# Side-chain replacements in a minibinder against a Saprospira ankyrin

The binding site on this ankyrin from Saprospira mixes exposed aromatic and aliphatic side chains with polar, often charged loops. A binder must cover the hydrophobic surface while compensating the polar groups for any water it displaces.

Target sequence: MKNYLYLFLFLLSTQFLSAQKEAAFEAVRQGDLAKLQTLLKEDPTLLQAQNARGHNLLILAAYYEQADILAQLIKAGANLDHQDASGNTALMGVCFKGYAQALQQLIEAGATVDQENYNGATALTFAVTFGHEELAKALLDAGANPEHKDQRGMSIRQHAELQGDPKILALLAQYPLTEKDKN

Starting binder sequence: GLVEYIARLIEKYQATTDKELREKIAYVISYYSGTPEEEVVERIKAGQTSKEAIKEMSKNSPFNPQ

Here is the predicted structure of the unmutated complex.
Amino acid sequence: MKNYLYLFLFLLSTQFLSAQKEAAFEAVRQGDLAKLQTLLKEDPTLLQAQNARGHNLLILAAYYEQADILAQLIKAGANLDHQDASGNTALMGVCFKGYAQALQQLIEAGATVDQENYNGATALTFAVTFGHEELAKALLDAGANPEHKDQRGMSIRQHAELQGDPKILALLAQYPLTEKDKN
Amino acid sequence: GLVEYIARLIEKYQATTDKELREKIAYVISYYSGTPEEEVVERIKAGQTSKEAIKEMSKNSPFNPQ
């Protein structure tokens, strides 16, 4: 009987915490900034909460292009470099989606430009793969390595060649090997 | 998007006999679909290349947000 009481109280507490976490993730999906702010005020540890794919609120806001929520999460001190279950960051997510304003917000806030996911890809890998020339240029101007190779040895240029947009290939040609890379 | 990109990669895979290029294409499809490389190749060989089949292959992709 005593063991069932402890299990019952444990289950009640985990259901409440799970409901608050789900409410925060739903607020991000819906763009409900006011609800999210209320939830974060009640429990600031939601900034570190993760969904089943390892997304934090910041990554989800990036994927859903929730600009106001993204800005609020940055201001609230969200981990800009948090990696989901695949090692993807919010910066990689906006490069996959092509969200140029969100890219600038993350770069200006100090997101790590050349962070690698678990396949060795960077945000620049995604920008060239999905044909987002403006984002690729912004990353290169922010210091992204144009010579980066993923874990399979595929270069940024090889990913751009599979994508096939000649404007991206021409962009990459403007950032050749540095003297450091030659030495 | 993702489905259209994977569809173009499958077309490139089918248009070449170069084994090294096929391996790179299968790797990239696997990476974005979340499906193992060997299964990607099996699905292509089985003719599972329609947009509906690509959506099914990619249903658990890490690039589909929750």

The binder has 66 residues and meets the target through its helices and a C-terminal loop. All structures and outcomes here are computed predictions, and none has been measured experimentally. Each step makes replacements in the incumbent, the best design up to that point, and is judged against it.

## Step 1: Asn64Ser

Asn64, in the binder's C-terminal loop, forms a backbone hydrogen bond to target Arg53. The Asn64Ser variant shows essentially unchanged predicted binding and is not kept. Serine makes the same bond, as is reasonable for a main-chain contact.

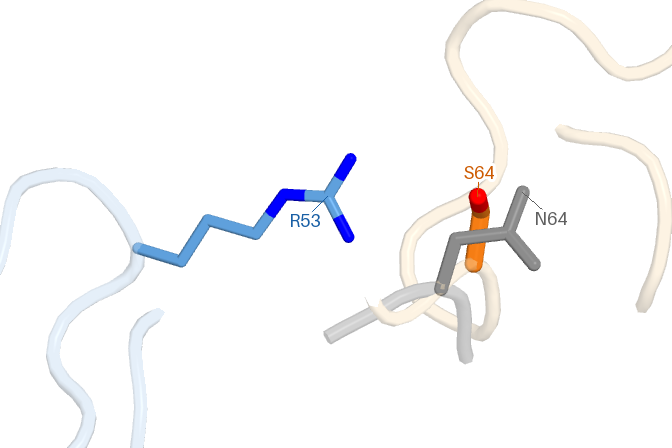
Asn64Ser beside target Arg53, with the old side chain in gray, the new one in orange and target residues in blue. Dashes in these pictures mark polar contacts in a single prediction; the description keeps to bonds found in a majority of the models.

## Step 2: Glu23Asp

Glu23, in binder helix 2, only grazes target Arg152. Compared with the incumbent, Glu23Asp produces about equivalent modelled binding, so glutamate stays. The shorter acid is just as peripheral, which probably explains the indifference.

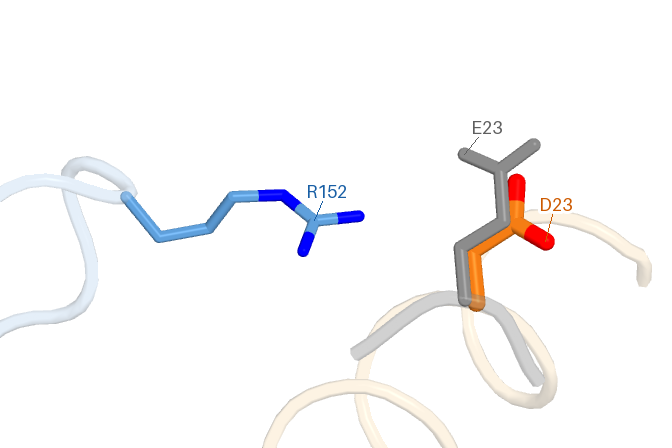
Glu23Asp with target Arg152.

## Step 3: Phe63Val

Phe63, in the binder's loop, rests against target Phe96 and Phe126. Phe63Val is predicted to strengthen binding greatly, and the variant becomes the incumbent. Valine touches the same rings, so the contacts alone do not explain the gain. A compact hydrophobic group may let the loop settle more comfortably against them.

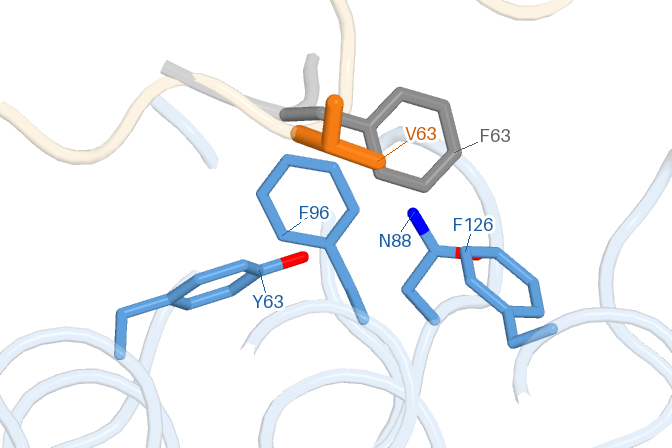
Phe63Val among target Tyr63, Asn88, Phe96 and Phe126.

## Step 4: Lys24His

Lys24, in binder helix 2, lies against target Met154. The Lys24His variant shows reduced predicted binding and is dropped. Histidine still touches Met154, leaving the cause unclear, although a flexible lysine chain may fit the methionine, or the helix, better than an imidazole ring does.

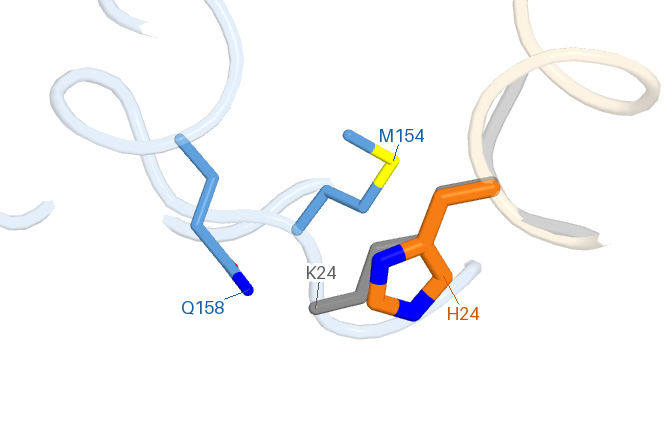
Lys24His near target Met154 and Gln158.

## Step 5: Glu37Leu and Val63Lys

Glu37, in binder helix 3, forms a salt bridge with target Arg152, while binder Val63 contacts target Phe96 and Phe126. Together, Glu37Leu and Val63Lys produce far looser modelled binding than the incumbent, and neither is kept. The variant cannot be placed reliably on the target. Losing an ion pair and pushing a charge into a hydrophobic patch are both plausible costs, but this step cannot separate them.

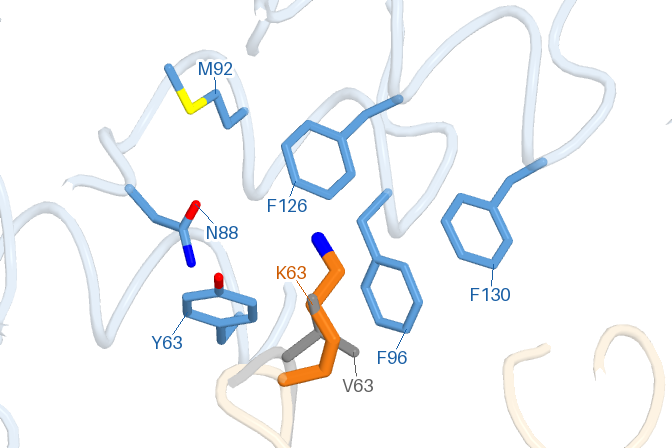
Val63Lys with target residues including Met92, Phe96, Phe126 and Phe130.

## Step 6: Leu9Gln

Leu9, in binder helix 1, makes a nonpolar contact with target Leu162. Leu9Gln is predicted to strengthen binding and is carried forward. Glutamine preserves the packing and adds a hydrogen bond to the Leu162 backbone, to which binder Lys12 now also bonds. The benefit probably comes from satisfying a main-chain carbonyl near the end of a target helix, something a leucine side chain cannot do.

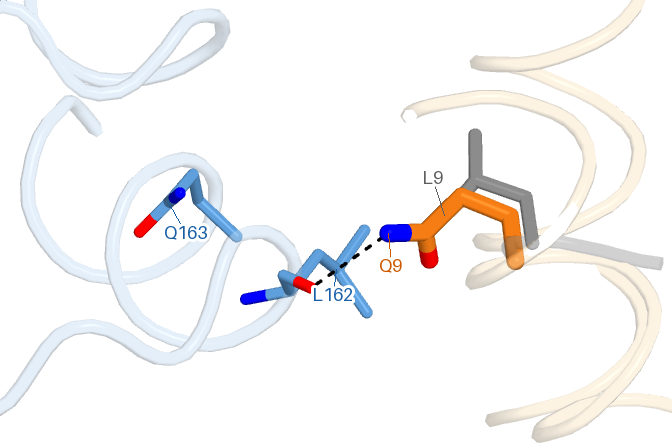
Leu9Gln beside target Leu162 and Gln163.

## Step 7: Tyr27Phe and Val28Leu

In binder helix 2, Tyr27 hydrogen-bonds to target Asp150 and lies against Asp150, Arg152 and Met154. Its neighbor Val28 touches target Met154 and Leu162. The variant with Tyr27Phe and Val28Leu shows greatly reduced predicted binding and is discarded.

Phe27 retains only Arg152, Leu28 retains only Leu162, and binder Gln9 loses its bond to the target backbone. Phenylalanine lacks the hydroxyl that engages Asp150, and the larger leucine may shift the helices. Either could contribute, conservative though both replacements look.

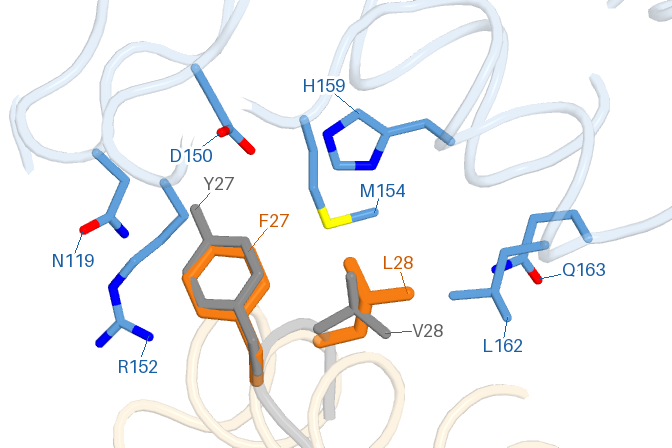
Tyr27Phe and Val28Leu with target residues including Asp150, Arg152, Met154 and Leu162.

## Step 8: Gln48Asn

Gln48 sits in a binder loop and has no persistent contact with the target. Gln48Asn produces computed binding comparable to the incumbent's and is not adopted. Asparagine also stays off the interface, so shortening the side chain presumably matters little.

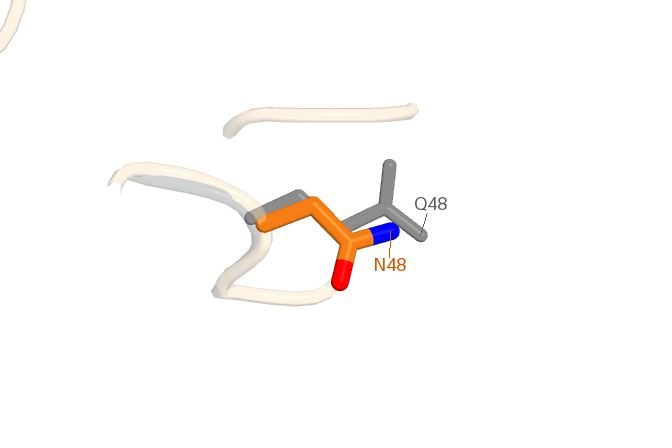
Gln48Asn, with no target residue close enough to be drawn.

## Step 9: Glu37Arg

Binder Glu37 pairs with target Arg152, and Glu37Arg reverses its charge. The replacement is predicted to weaken binding, so the incumbent stands. Arg37 finds no stable partner, and binder Tyr27 no longer packs against target Asp150. The salt bridge may thus both attract the target and help align the neighboring contacts.

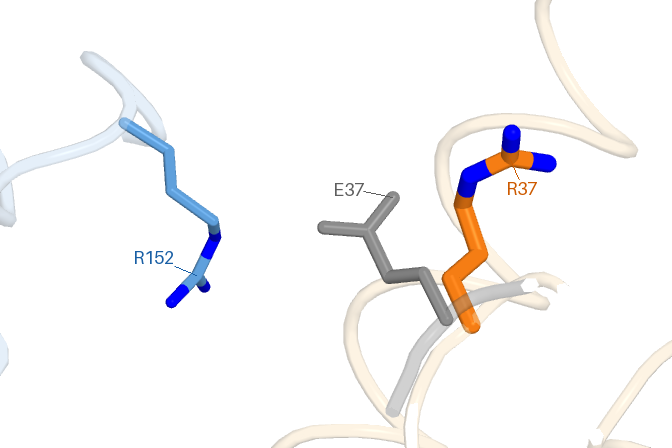
Glu37Arg with target Arg152.

## Step 10: Val63Trp

Binder Val63 sits against target Phe96 and Phe126. The Val63Trp variant shows reduced predicted binding, and valine stays. Tryptophan touches those rings and also target Asn88, but binder Pro62 loses the backbone hydrogen bond it makes to Asn88 in the incumbent. The indole may displace the loop, and both aromatic residues tried here fare worse than valine.

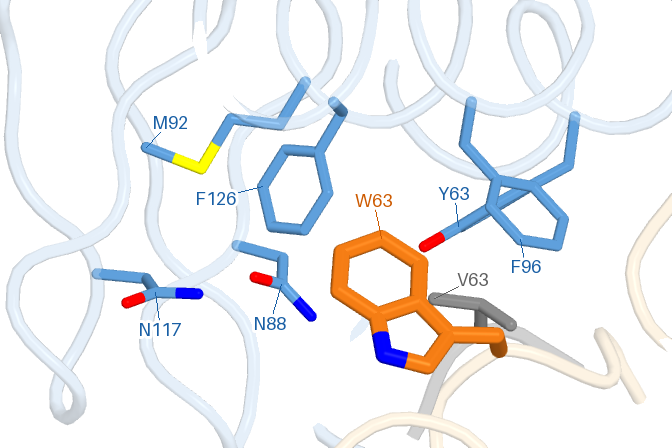
Val63Trp with target residues including Asn88, Phe96 and Phe126.

## Step 11: Tyr31Thr and Gln66Glu

Tyr31, in binder helix 2, hydrogen-bonds to target Asn117 and contacts Asn119 and Phe126. The binder's terminal Gln66 makes a backbone hydrogen bond to target Arg29 and leans on Arg53. Together, Tyr31Thr and Gln66Glu produce tighter modelled binding than the incumbent, and both are carried forward.

Thr31 merely brushes Asn119. Glu66 packs and forms a salt bridge with Arg29, hydrogen-bonds to target Tyr64, and bonds through its backbone to Arg53. Binder Asn64 exchanges its bond to Arg53 for packing. The gain could reflect either the new ion pair or the removal of a bulky ring, and this step alone cannot decide.

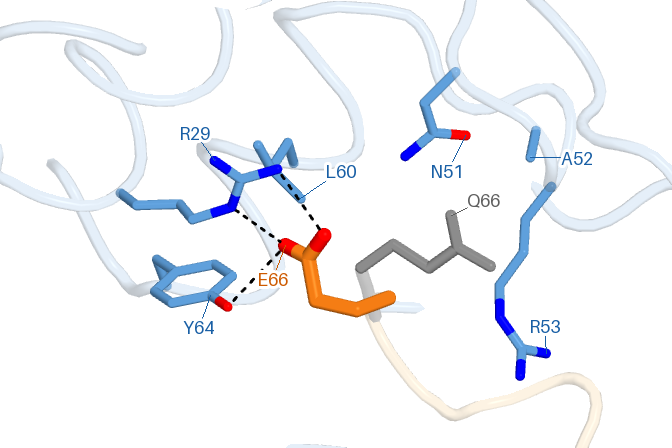
Gln66Glu with target residues including Arg29, Arg53 and Tyr64.

## Step 12: Pro62Tyr

Pro62, in the binder's loop, hydrogen-bonds through its backbone to target Asn88. Pro62Tyr is predicted to weaken binding severely and is rejected. Tyrosine rests on target Ser86 without the Asn88 bond, although binder Asn64 regains its backbone bond to target Arg53. The large ring probably pulls the main chain out of position.

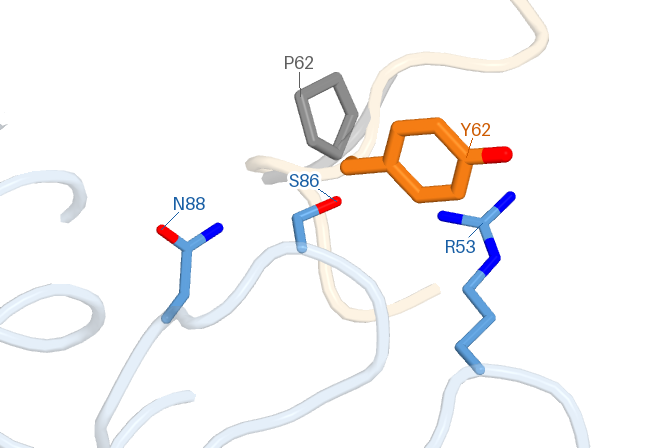
Pro62Tyr near target Arg53, Ser86 and Asn88.

## Step 13: Glu66His

Binder Glu66 forms a salt bridge with target Arg29 and hydrogen bonds with Arg53 and Tyr64. The Glu66His variant shows essentially unchanged predicted binding and is not kept. Histidine gives up Arg29, preserves the hydrogen bonds and adds packing against Tyr64. Either this packing compensates, or the salt bridge contributes little.

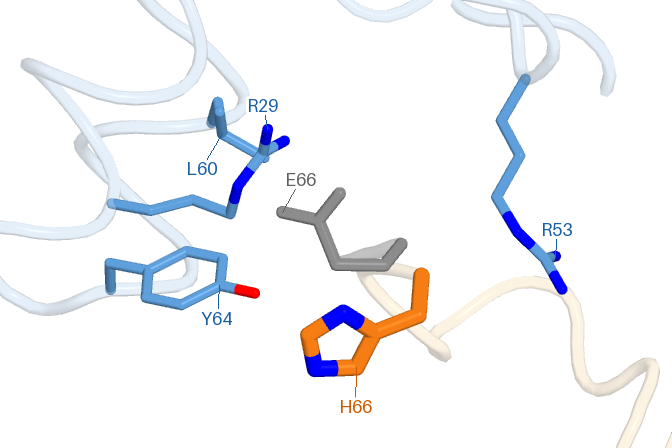
Glu66His among target Arg29, Arg53, Leu60 and Tyr64.

## Step 14: Glu66Gln

Glu66Gln restores the binder's original terminal residue in place of the glutamate that engages target Arg29, Arg53 and Tyr64. It produces modelled binding about equivalent to the incumbent's, so Glu66 remains. Glutamine resumes its backbone bond to Arg29 and its contact with Arg53, without the salt bridge.

Because this variant still carries Thr31, the gain in step 11 most likely comes from Tyr31Thr. The contacts do not explain why, since threonine touches less of the target than tyrosine does.

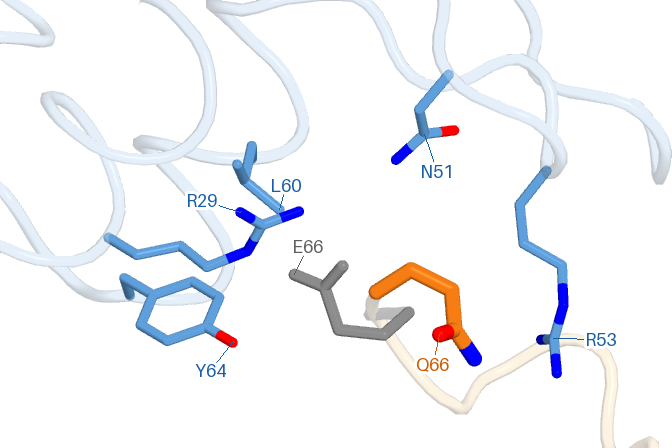
Glu66Gln with target residues including Arg29, Arg53 and Tyr64.

## Step 15: Ser61Glu and Pro62Ser

In the binder's loop, Ser61 and Pro62 make backbone hydrogen bonds to target Arg53 and Asn88, respectively. Ser61Glu with Pro62Ser is predicted to weaken binding, and the pair is dropped.

Glu61 bonds to target Ser86, while Ser62 bonds to target Asp84, Ser86 and Asn88 and, through its backbone, to His55. Backbone bonding to Arg53 passes from binder residues 61 and 66 to Lys59 and Asn64, and binder Val63 loses target Phe126. The loop appears to rearrange, gaining polar contacts at the expense of hydrophobic packing, though neither replacement can be blamed individually.

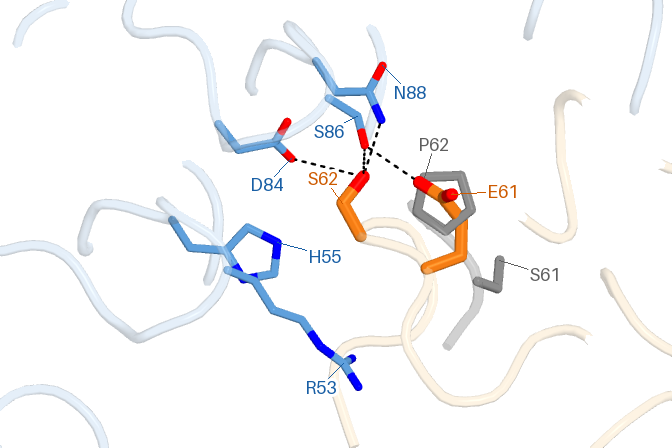
Ser61Glu and Pro62Ser among target Arg53, His55, Asp84, Ser86 and Asn88.

## Step 16: Tyr5Ala and Glu66Gln

Tyr5, in binder helix 1, covers target Thr129 and Phe130, while binder Glu66 engages target Arg29, Arg53 and Tyr64. The variant with Tyr5Ala and Glu66Gln shows reduced predicted binding and is not retained.

Ala5 reaches only Phe130, and Gln66 behaves as in step 14. Binder Val28 also loses target Met154, and binder Pro62 its bond to target Asn88. Since Glu66Gln alone is about neutral, the likely cause is removal of the tyrosine ring, which may help seat the whole binder.

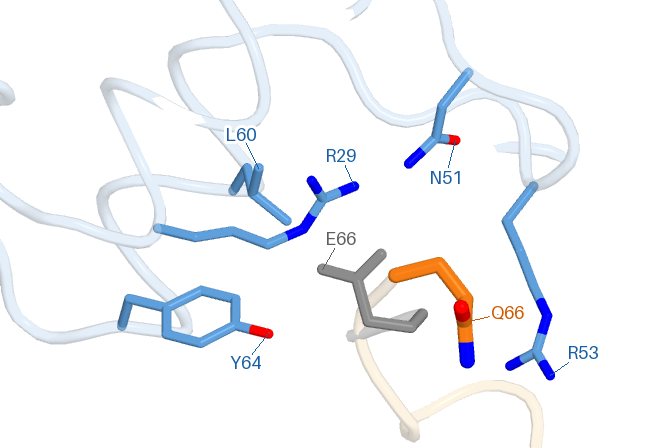
Glu66Gln among target Arg29, Asn51, Arg53, Leu60 and Tyr64.

## Step 17: Arg8Val

Arg8, in binder helix 1, makes only glancing contact with target Gln163. Arg8Val produces computed binding similar to the incumbent's, and arginine stays. Valine has no lasting contact with the target, suggesting that this position adds little to the interface.

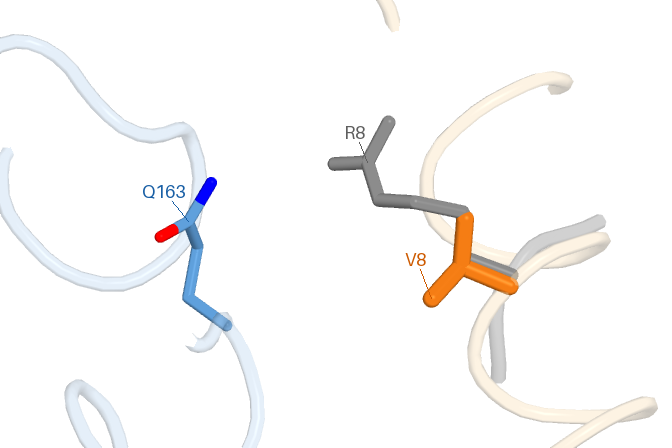
Arg8Val with target Gln163.

## Step 18: Pro62Ile

Pro62Ile replaces the binder proline whose backbone bonds to target Asn88. It is predicted to leave binding about unchanged, and proline is retained. Isoleucine preserves that bond while resting against target Ser86. The proline ring therefore seems dispensable, whereas the backbone bond, absent from both the Tyr62 and Ser62 variants, may matter more.

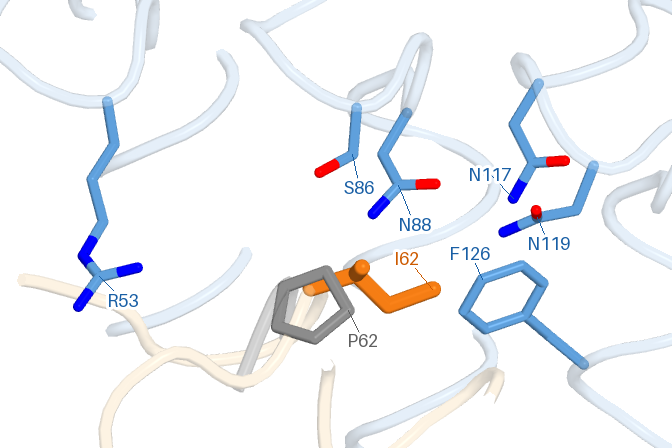
Pro62Ile with target residues including Ser86, Asn88 and Phe126.

## The resulting design

The best design is the incumbent from step 11, carrying Leu9Gln, Tyr31Thr, Phe63Val and Gln66Glu. It is predicted to bind far better than the starting design, and its interface is modelled with confidence.

Final binder sequence: GLVEYIARQIEKYQATTDKELREKIAYVISTYSGTPEEEVVERIKAGQTSKEAIKEMSKNSPVNPE

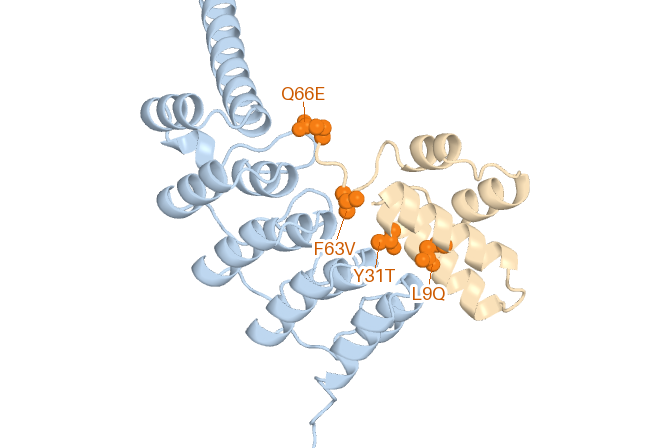
The whole final complex, with the target in pale blue, the binder in pale orange and side chains that differ from the start as orange spheres.

## What the predictions favor against this target

In the binder's loop, the predictions favor a compact hydrophobic residue at position 63, with valine against target Phe96 and Phe126. Position 62 accepts proline or isoleucine, both of which preserve the backbone bond to target Asn88. Position 66 tolerates glutamate, glutamine or histidine, so its salt bridge appears optional.

On the binder's helices, they favor tyrosine over alanine at 5, against target Thr129 and Phe130, and a hydrogen-bond donor such as glutamine at 9, for the backbone of target Leu162. They also favor lysine over histidine at 24, an acid at 37 opposite target Arg152, and probably threonine over tyrosine at 31. Binder Tyr27 and Val28, tested only jointly, are best kept together. Binder Leu2, Tyr32 and Pro65 also cover target aromatic residues but remain untested, while the replacements tried at 8, 23, 48 and 64 make little difference.

The predictions disfavor aromatic bulk at binder positions 62 and 63, a positive charge at 37, Leu37 combined with Lys63, and Glu61 combined with Ser62, whose added hydrogen bonds come with a loss of existing loop contacts.